# Designing an antibody Fv against a bacterial four helix bundle protein

Our target was a bacterial four helix bundle protein: MFGFERLNLWKKSMSFVEEIYKISKSFPKEETFGVKMQIRRASISIVLNIAEGSGRKSKKEFSHFLTMAYGSLCEVISLLKICLTQKYISNKVYIKLYEKGEEIAKMLSGTKSKIFHSQLSTLNSKYKTSISQLSTLNSKLK

The starting antibody Fv, with each chain numbered sequentially, was: VH: QVQLVQSGAEVAKPGTSVKLSCKASGYTSTNFEDQWVKQRPGQGLEWIGTIYTGTGDIGYAQKFQGKATLTADKSSKTVYMHLSSLASEDSAVYYCARWVRPNYVAGEYWGQGTSVTVSS VL: DIVMTQSHLSMSTSLGDPVSITCKASQDIKILLAWYQQKPGQSPRRLIYSADTRQIGVPDRFTGSGAGTDFTFTISSVQAEDLAVYYCQQQYSDPYTFGGGTKLEIK

Predicted starting complex, target first:
């Protein structure tokens, strides 16, 4: 079992992709290489960025991939509005998917926030250690 | 060329009922959404309810539960609204509005309205 | 029920001037708002749906904007035929309530 498979963010994003595939299956044939292809591709990109980021050793790199996932999510949200105004999806489907998108956006933000606080905690520990080392040195030089 | 034609004006006595109709032409689909709207003289628009012929679902505003009943004949593309126990406050123009998608064109269409006058 | 509030019951304007009509929802309705025009003696006509999308055949002087709870309908240059009452309707959840209407008068 890969580590990203345990992330609720990844699981929710997978469910989102499944729903996008379900609703886009009946889009008009003229959209096969248009909105249908674009919305599917953008939704998959969310999941792939989360998975790739979680496999990186650097927390900075993980945060970068989460930012890319958010960009893909915004792309999906924009495409959902196009689908709505073209009447490819109903108001109820739009509301459902929009709200799922909001949930994923909050989870992306929350995960990035955890990374930021972890980095601040690491820096504070290194700073305190450096001050302690200087204090010890000063004591010895007396 | 989608058209919605509503039934003619009604004059009715209090306590009786009327049945209004809204018939469409210019498209072939039997699955449609029909919303019904009330407008009293000099007043604004008030949503009564919506019927979804594809699923059979019907929703009503609470104020109109028991007052209005929507039914549909899908083959004739006609929706009926039955108003019961008529009172003076039921005097209004009643509109139907329908979401239709003839072939690949989306749109919402309104009927011309049916005037209901309740008089003693 | 979601209450839709149009703050002005009537507005007066001059031909060629811009005018904006506002509509406020009592809760977040996303972009699921429609604007209707009703000219005297006529059935309503939907001009805008999904907050900012013009119905086919509606002149581009009519625009809509907003999301969430605050929505605006704008006529960029008022024409004589724009004399009407304008209503918003939320299409987010039933009952699909209308605003109270704003009557546009031409000076």
């Amino acid at each position: 079992m890969f580590g990203f498979e345990r992330l609720n963010l990844w699981k929710k994003s997978m469910s989102f992709v499944e729903e996008i595939y379900k609703i886009s299956k009946s889009f008009p044939k003229e959209e096969t290489f248009g909105v249908k292809m674009q919305i599917r591709r953008a939704s998959i990109s969310i999941v792939l960025n989360i998975a790739e980021g979680s496999g990186r050793k650097s927390k900075k790199e993980f945060s970068h991939f989460l930012t890319m996932a958010y960009g893909s999510l915004c792309e999906v949200i924009s495409l959902l509005k196009i689908c709505l105004t073209q009447k490819y999806i109903s108001n109820k489907v739009y509301i459902k998917l929009y709200e799922k998108g909001e949930e994923i956006a909050k989870m992306l933000s929350g995960t990035k926030s955890k990374i930021f606080h972890s980095q601040l905690s690491t820096l504070n520990s290194k700073y305190k250690t450096s001050i302690s080392q200087l204090s010890t040195l000063n004591s010895k030089l007396k | 060329q989608v058209q919605l034609v509503q039934s003619g004006a009604e004059v009715a006595k209090p306590g009786t009922s009327v049945k209004l109709s809204c018939k469409a032409s210019g498209y072939t689909s039997t699955n449609f959404e029909d919303q019904w709207v009330k407008q009293r003289p000099g007043q604004g628009l008030e949503w009564i309810g919506t019927i979804y012929t594809g699923t059979g679902d019907i929703g009503y505003a609470q104020k109109f539960q028991g007052k209005a009943t929507l039914t549909a004949d899908k083959s004739s593309k006609t929706v009926y609204m039955h108003l019961s126990s008529l009172a003076s406050e039921d005097s209004a123009v009643y509109y139907c509005a329908r979401w239709v998608r003839p072939n690949y064109v989306a749109g919402e269409y309104w009927g011309q309205g049916t005037s209901v006058t309740v008089s003693s | 029920d979601i209450v839709m509030t149009q703050s002005h019951l009537s507005m007066s304007t001059s031909l060629g001037d811009p005018v904006s009509i506002t509509c406020k929802a009592s809760q977040d309705i996303k972009i699921l708002l429609a604007w209707y025009q009703q000219k005297p003696g006529q059935s309503p006509r939907r001009l805008i749906y999904s907050a900012d999308t013009r119905q086919i055949g509606v002149p581009d002087r009519f625009t809509g904007s907003g999301a969430g709870t605050d929505f605006t309908f704008t006529i960029s240059s008022v024409q004589a035929e724009d004399l009407a009452v304008y209503y918003c309707q939320q299409q987010y959840s039933d009952p699909y309530t209308f605003g109270g209407g704003t009557k546009l008068e031409i000076k």

Every structure and binding outcome here was predicted by computation, with no experimental measurement behind it.

## The heavy-chain loops and light-chain position 50

The first candidate carried three swaps: W to E at position 99 and R to W at position 101 in heavy-chain CDR-H3, and S to Y at position 50 in light-chain CDR-L2. Its predicted binding was weaker than that of the starting design. Neither antibody could be placed reliably on the target, so contacts offered no explanation. The starting design remained the template, meaning the best design so far, on which the next candidate was built.

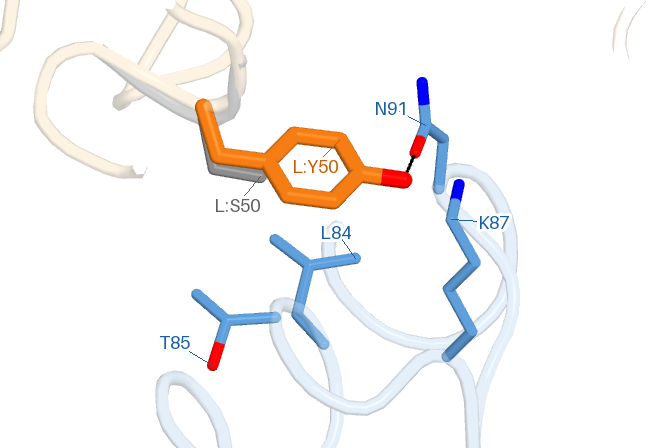
Light-chain S to Y at position 50, with the old side chain in gray, the new one in orange, and target L84, T85, K87 and N91 in blue. Only one of the repeated predictions is pictured each time, with dashes for its possible hydrogen bonds; the discussion ignores those that don't recur across predictions.

Next came a single swap in heavy-chain CDR-H1, N to D at position 31. Predicted affinity increased, and this became the template. The complex now had a credible pose, yet heavy-chain D31 made no consistent contact with the target. Replacing an amide with a negative charge may have helped at a distance, but that was only an inference.

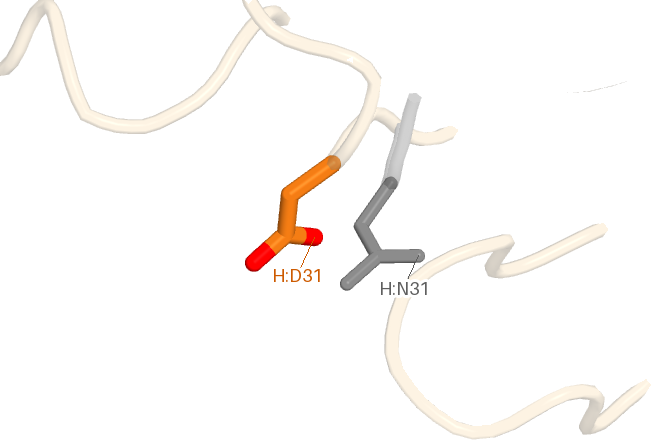
Heavy-chain N to D at position 31, with no target residue near enough to be drawn.

The following candidate changed heavy-chain CDR-H3 twice, with Y to G at position 104 and A to P at position 106. It came out ahead in the prediction, and both swaps were kept.

Heavy-chain Y104 had rested against target K87, whereas the glycine only grazed target Q86. Heavy-chain P106 settled against that glutamine, where the alanine had found no regular partner. Elsewhere, heavy-chain R101 gained a hydrogen bond to the backbone of target Q86, and light-chain Y49 lost its packing against target K87. Glycine frees a backbone and proline restricts it, so together they may have reshaped the loop to fit the end of this target helix. Neither could be credited alone.

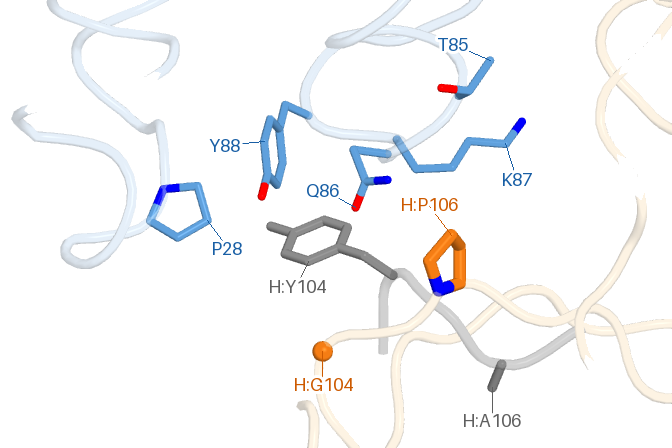
Heavy-chain A to P at position 106 and Y to G at position 104, with target P28, T85, Q86, K87 and Y88.

## Light-chain position 32 and the helical surface

Then came L to R at position 32, in light-chain CDR-L1. Computed binding went down sharply, and the template stood. The leucine had nestled against target L84, N91, Y94 and I95, a largely hydrophobic patch. With arginine, no dependable pose emerged. A long, charged side chain was probably a poor match there, since burying a charge without a partner is costly.

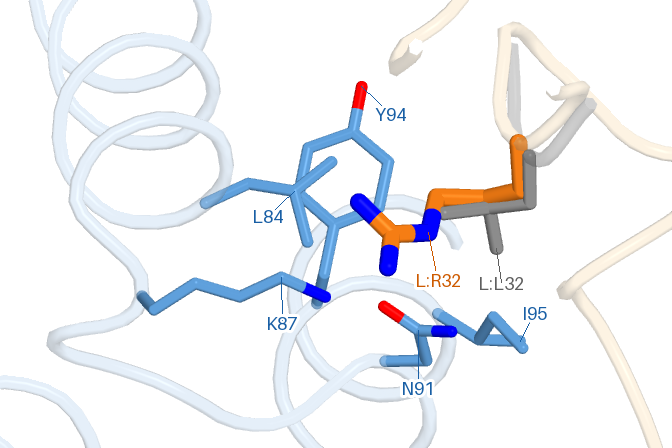
Light-chain L to R at position 32, overlaid on the earlier design's pose, with target L84, K87, N91, Y94 and I95.

Another candidate combined heavy-chain G to S at position 104 with light-chain L to V at position 32 and D to E at position 94. Its predicted affinity was lower, so none of these went forward.

The shorter light-chain V32 still met target N91, Y94 and I95 but no longer reached L84. Heavy-chain S104 and P106 were both out of contact with target Q86, while light-chain E94 merely brushed target K92. Light-chain Q91 traded its backbone hydrogen bond with target N91 for a different hydrogen bond to the same residue. Poorer coverage of the hydrophobic patch was a plausible cause, although the three swaps could not be separated.

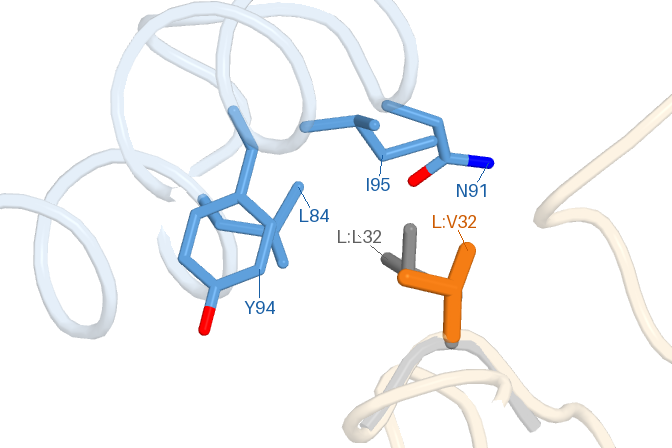
Light-chain L to V at position 32, with target L84, N91, Y94 and I95.

## Around target N91 and K87

The next candidate paired heavy-chain P to V at position 102 with light-chain Q to L at position 91, in CDR-L3. Predicted binding was about the same, and the template stayed. Neither proline nor valine at heavy-chain position 102 engaged the target consistently. Light-chain L91 only skimmed target N91, where the glutamine had made a backbone hydrogen bond, and heavy-chain P106 came away from target Q86. Those losses carried no evident net cost.

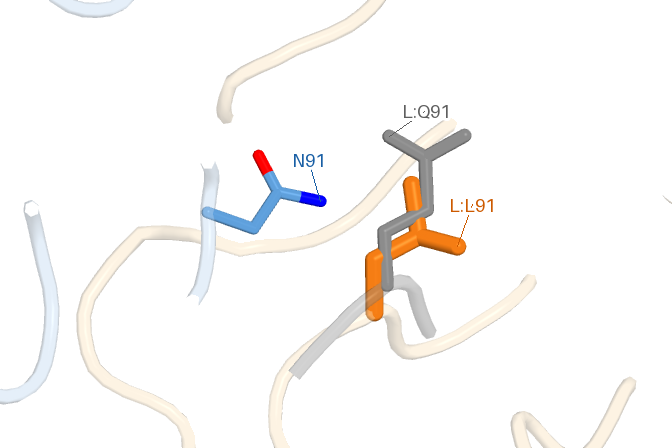
Light-chain Q to L at position 91, beside target N91.

Light-chain Q to L at position 91 was then tried alone. Predicted affinity was essentially unchanged, as was the template. This time the leucine kept the hydrogen bond to target N91. Because that bond used the backbone, it presumably had no need of glutamine's polar side chain.

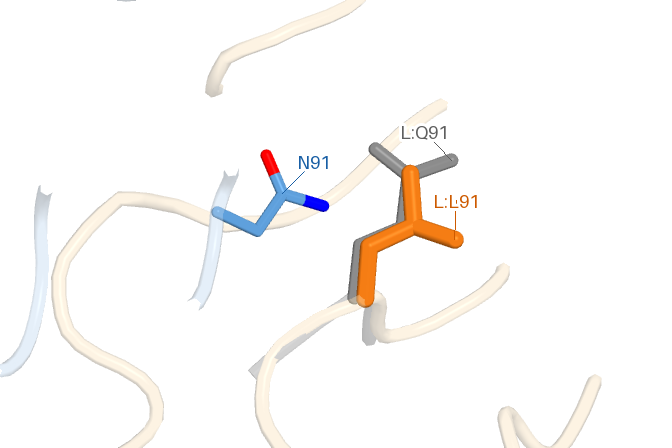
The lone light-chain swap, Q to L at position 91, with target N91.

After that, light-chain Q to L at position 91 appeared with heavy-chain N to D at position 103. The pair came out about level in the prediction and was not adopted. Heavy-chain position 103 had no lasting target contact before or after, and light-chain L91 held its backbone hydrogen bond to target N91. Heavy-chain P106 again left target Q86 without an apparent penalty.

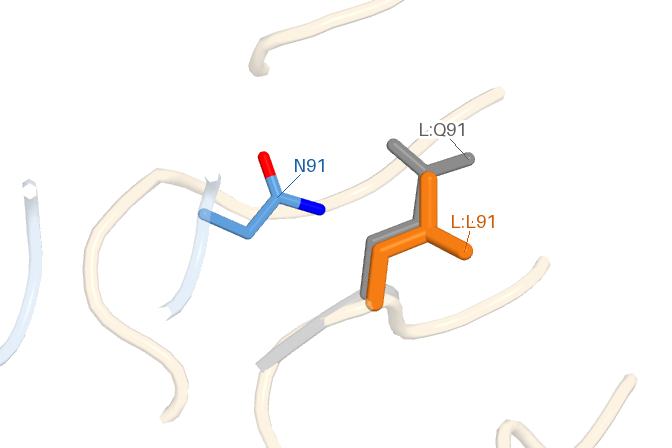
Target N91 alongside light-chain Q to L at position 91.

A further candidate joined light-chain Q to L at position 91 with two heavy-chain swaps, E to D at position 33 in CDR-H1 and Y to D at position 52 in CDR-H2. Computed binding went up, and all three entered the template.

Heavy-chain E33 had lacked a stable partner, but D33 formed a salt bridge with target K87, and heavy-chain R101 now lay against that lysine too. Heavy-chain position 52 made no persistent contact in either form, and light-chain L91 preserved the backbone bond to target N91. Aspartate has glutamate's charge on a shorter side chain, so better placement of that charge was a likely explanation. Still, the two heavy-chain swaps were never tested apart.

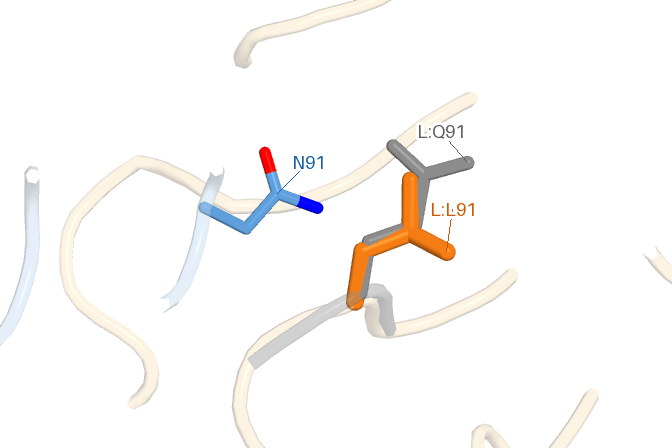
Light-chain Q to L at position 91, shown with target N91.

## The light chain near target L84 and T85

Two light-chain swaps followed, S to N at position 50 and L to I at position 91. This candidate came out behind in the prediction and was set aside. Light-chain S50 had lightly touched target K81, L84 and T85, while the asparagine pressed against L84. Light-chain I91 kept the backbone bond to target N91. However, light-chain Y92 lost its hydrogen bond to target E99, and heavy-chain R101 lost its packing against target K87. Small local changes may therefore have shifted the wider interface.

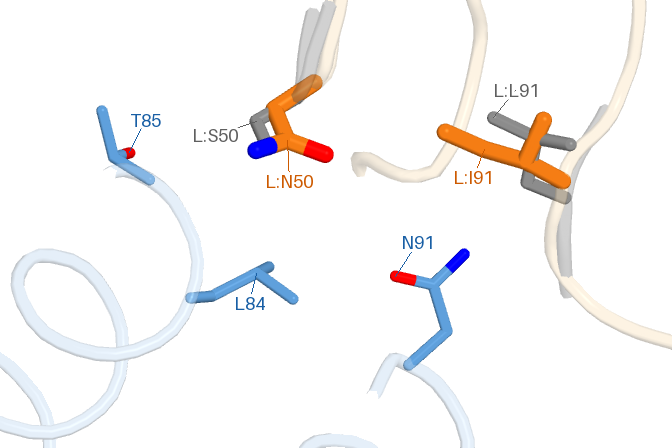
Light-chain S to N at position 50 and L to I at position 91, with target L84, T85 and N91.

The light chain next received I to W at position 31, Y to H at framework position 49, and S to L at position 50. Predicted affinity decreased steeply, and the template was retained.

In the template, light-chain I31 had fitted against target K81, L84 and Y94. Light-chain Y49 had leaned on target T85 and hydrogen bonded to its backbone, with the small light-chain S50 alongside. The candidate had no trustworthy pose. Crowding by tryptophan and leucine, or loss of the tyrosine's reach, could have been responsible.

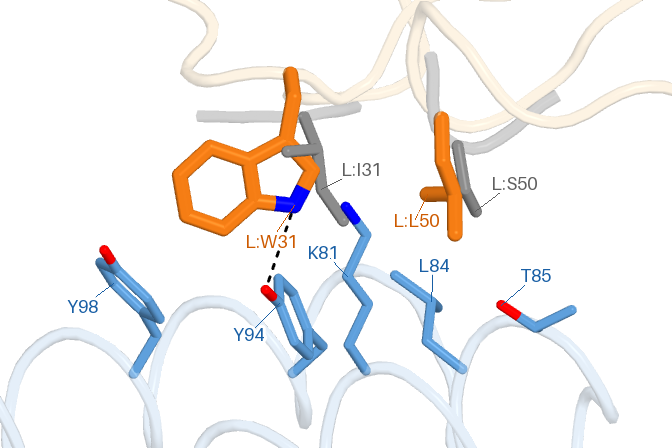
Light-chain I to W at position 31 and S to L at position 50, with target K81, L84, T85, Y94 and Y98.

## CDR-H3 and CDR-L2

Back in the heavy chain, P to A at position 106 restored the starting residue. Predicted binding was much weaker, so the proline stayed. It had sat against target Q86, whereas the alanine met target K87, and the salt bridge from heavy-chain D33 to that lysine disappeared. Earlier candidates had lost the proline's contact at no clear cost, which suggested that its larger role was to hold the loop in a shape compatible with the salt bridge.

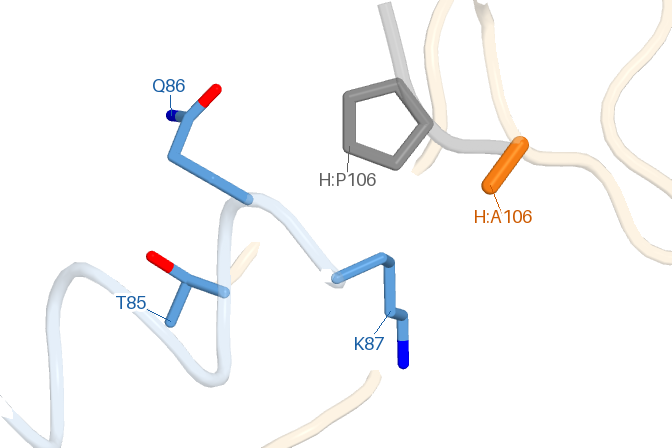
Heavy-chain P to A at position 106, with target T85, Q86 and K87.

Two heavy-chain swaps we had met separately then came together, P to V at position 102 and N to D at position 103. Predicted affinity was far higher, and this became the template.

Neither position held a regular target contact before or after, but neighboring heavy-chain R101 gained a further hydrogen bond to target Q86. The effect was probably indirect, through the loop's shape. Each swap had made little difference alongside light-chain L91 on an earlier template, so they may have needed each other, the newer heavy-chain background, or both.

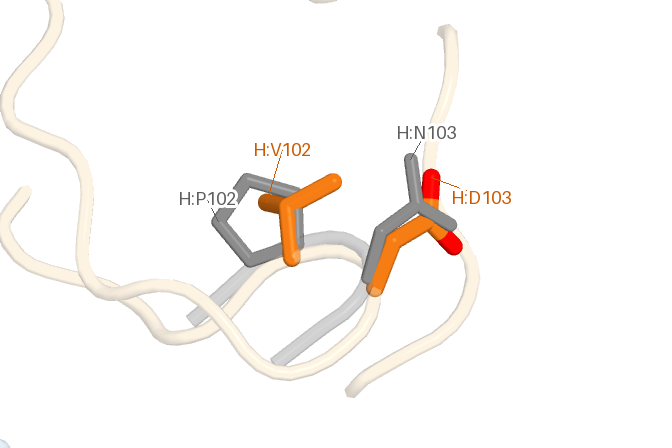
Heavy-chain P to V at position 102 and N to D at position 103, with no target residue close enough to appear.

Light-chain S to I at position 50 was tried by itself. Computed binding hardly moved, and the serine was kept. Isoleucine turned the serine's glancing touches on target K81, L84 and T85 into real packing, but light-chain I31 and L32 both lost contact with target L84. The gain and the loss apparently cancelled.

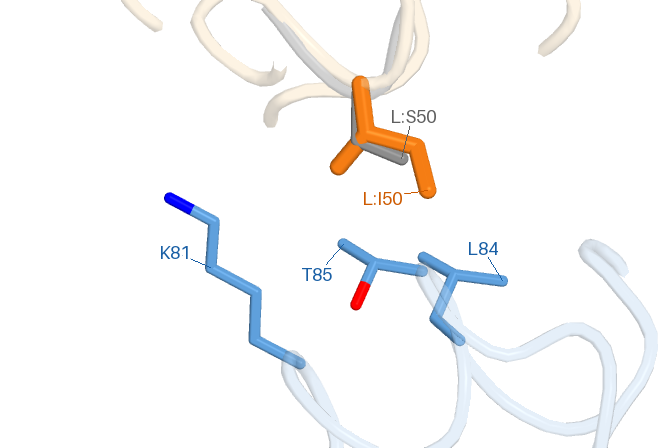
Light-chain S to I at position 50, with target K81, L84 and T85.

## The whole interface

The best design overall was the candidate that brought together heavy-chain V102 and D103. It also carried heavy-chain D31, D33, D52, G104 and P106, and light-chain L91. Its interface was modelled with confidence, and its predicted binding was far stronger than the starting design's.

Its sequence was: VH: QVQLVQSGAEVAKPGTSVKLSCKASGYTSTDFDDQWVKQRPGQGLEWIGTIDTGTGDIGYAQKFQGKATLTADKSSKTVYMHLSSLASEDSAVYYCARWVRVDGVPGEYWGQGTSVTVSS VL: DIVMTQSHLSMSTSLGDPVSITCKASQDIKILLAWYQQKPGQSPRRLIYSADTRQIGVPDRFTGSGAGTDFTFTISSVQAEDLAVYYCQQLYSDPYTFGGGTKLEIK

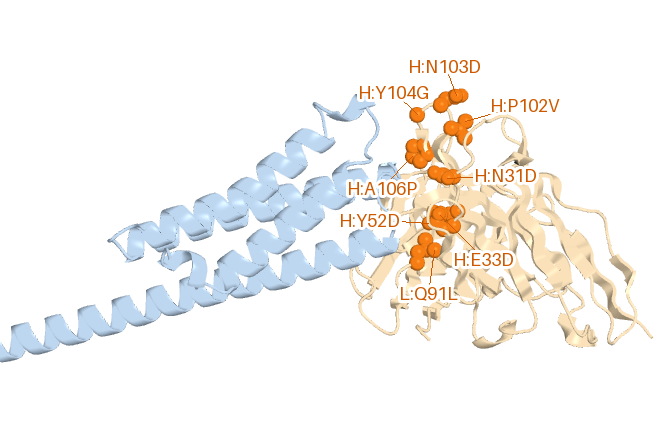
The final complex, with the target in pale blue, the binder in pale orange, and side chains that differ from the start as orange spheres.

So what did this target want? Around target Q86, K87 and Y88, the predictions favored a short acid at heavy-chain position 33 to pair with the lysine, and an aromatic heavy-chain W99 lying against it. Heavy-chain R101 hydrogen bonded to target Q86 and rested on target K87 and Y88. Loop shape appeared to matter greatly, with heavy-chain P106 supported by its own reversal, and heavy-chain V102 and D103 favored as a pair.

On the helical surface, the predictions favored medium-sized hydrophobic side chains, light-chain I31 and L32, over the patch formed by target L84, Y94 and I95. Light-chain Y49 and T53 met target T85, and light-chain Y92 reached target I95 and E99. Salt bridges joined light-chain K30 to target E102 and light-chain D52 to target K81, though neither was tested by a swap. Light-chain position 91 bonded through its backbone and accepted glutamine or leucine.

The predictions argued most clearly against arginine at light-chain position 32 and alanine at heavy-chain position 106. Enlarging light-chain S50 never produced a gain, alone or in combination, and its isoleucine variant suggested that new packing was worth little when it displaced the packing of its neighbors.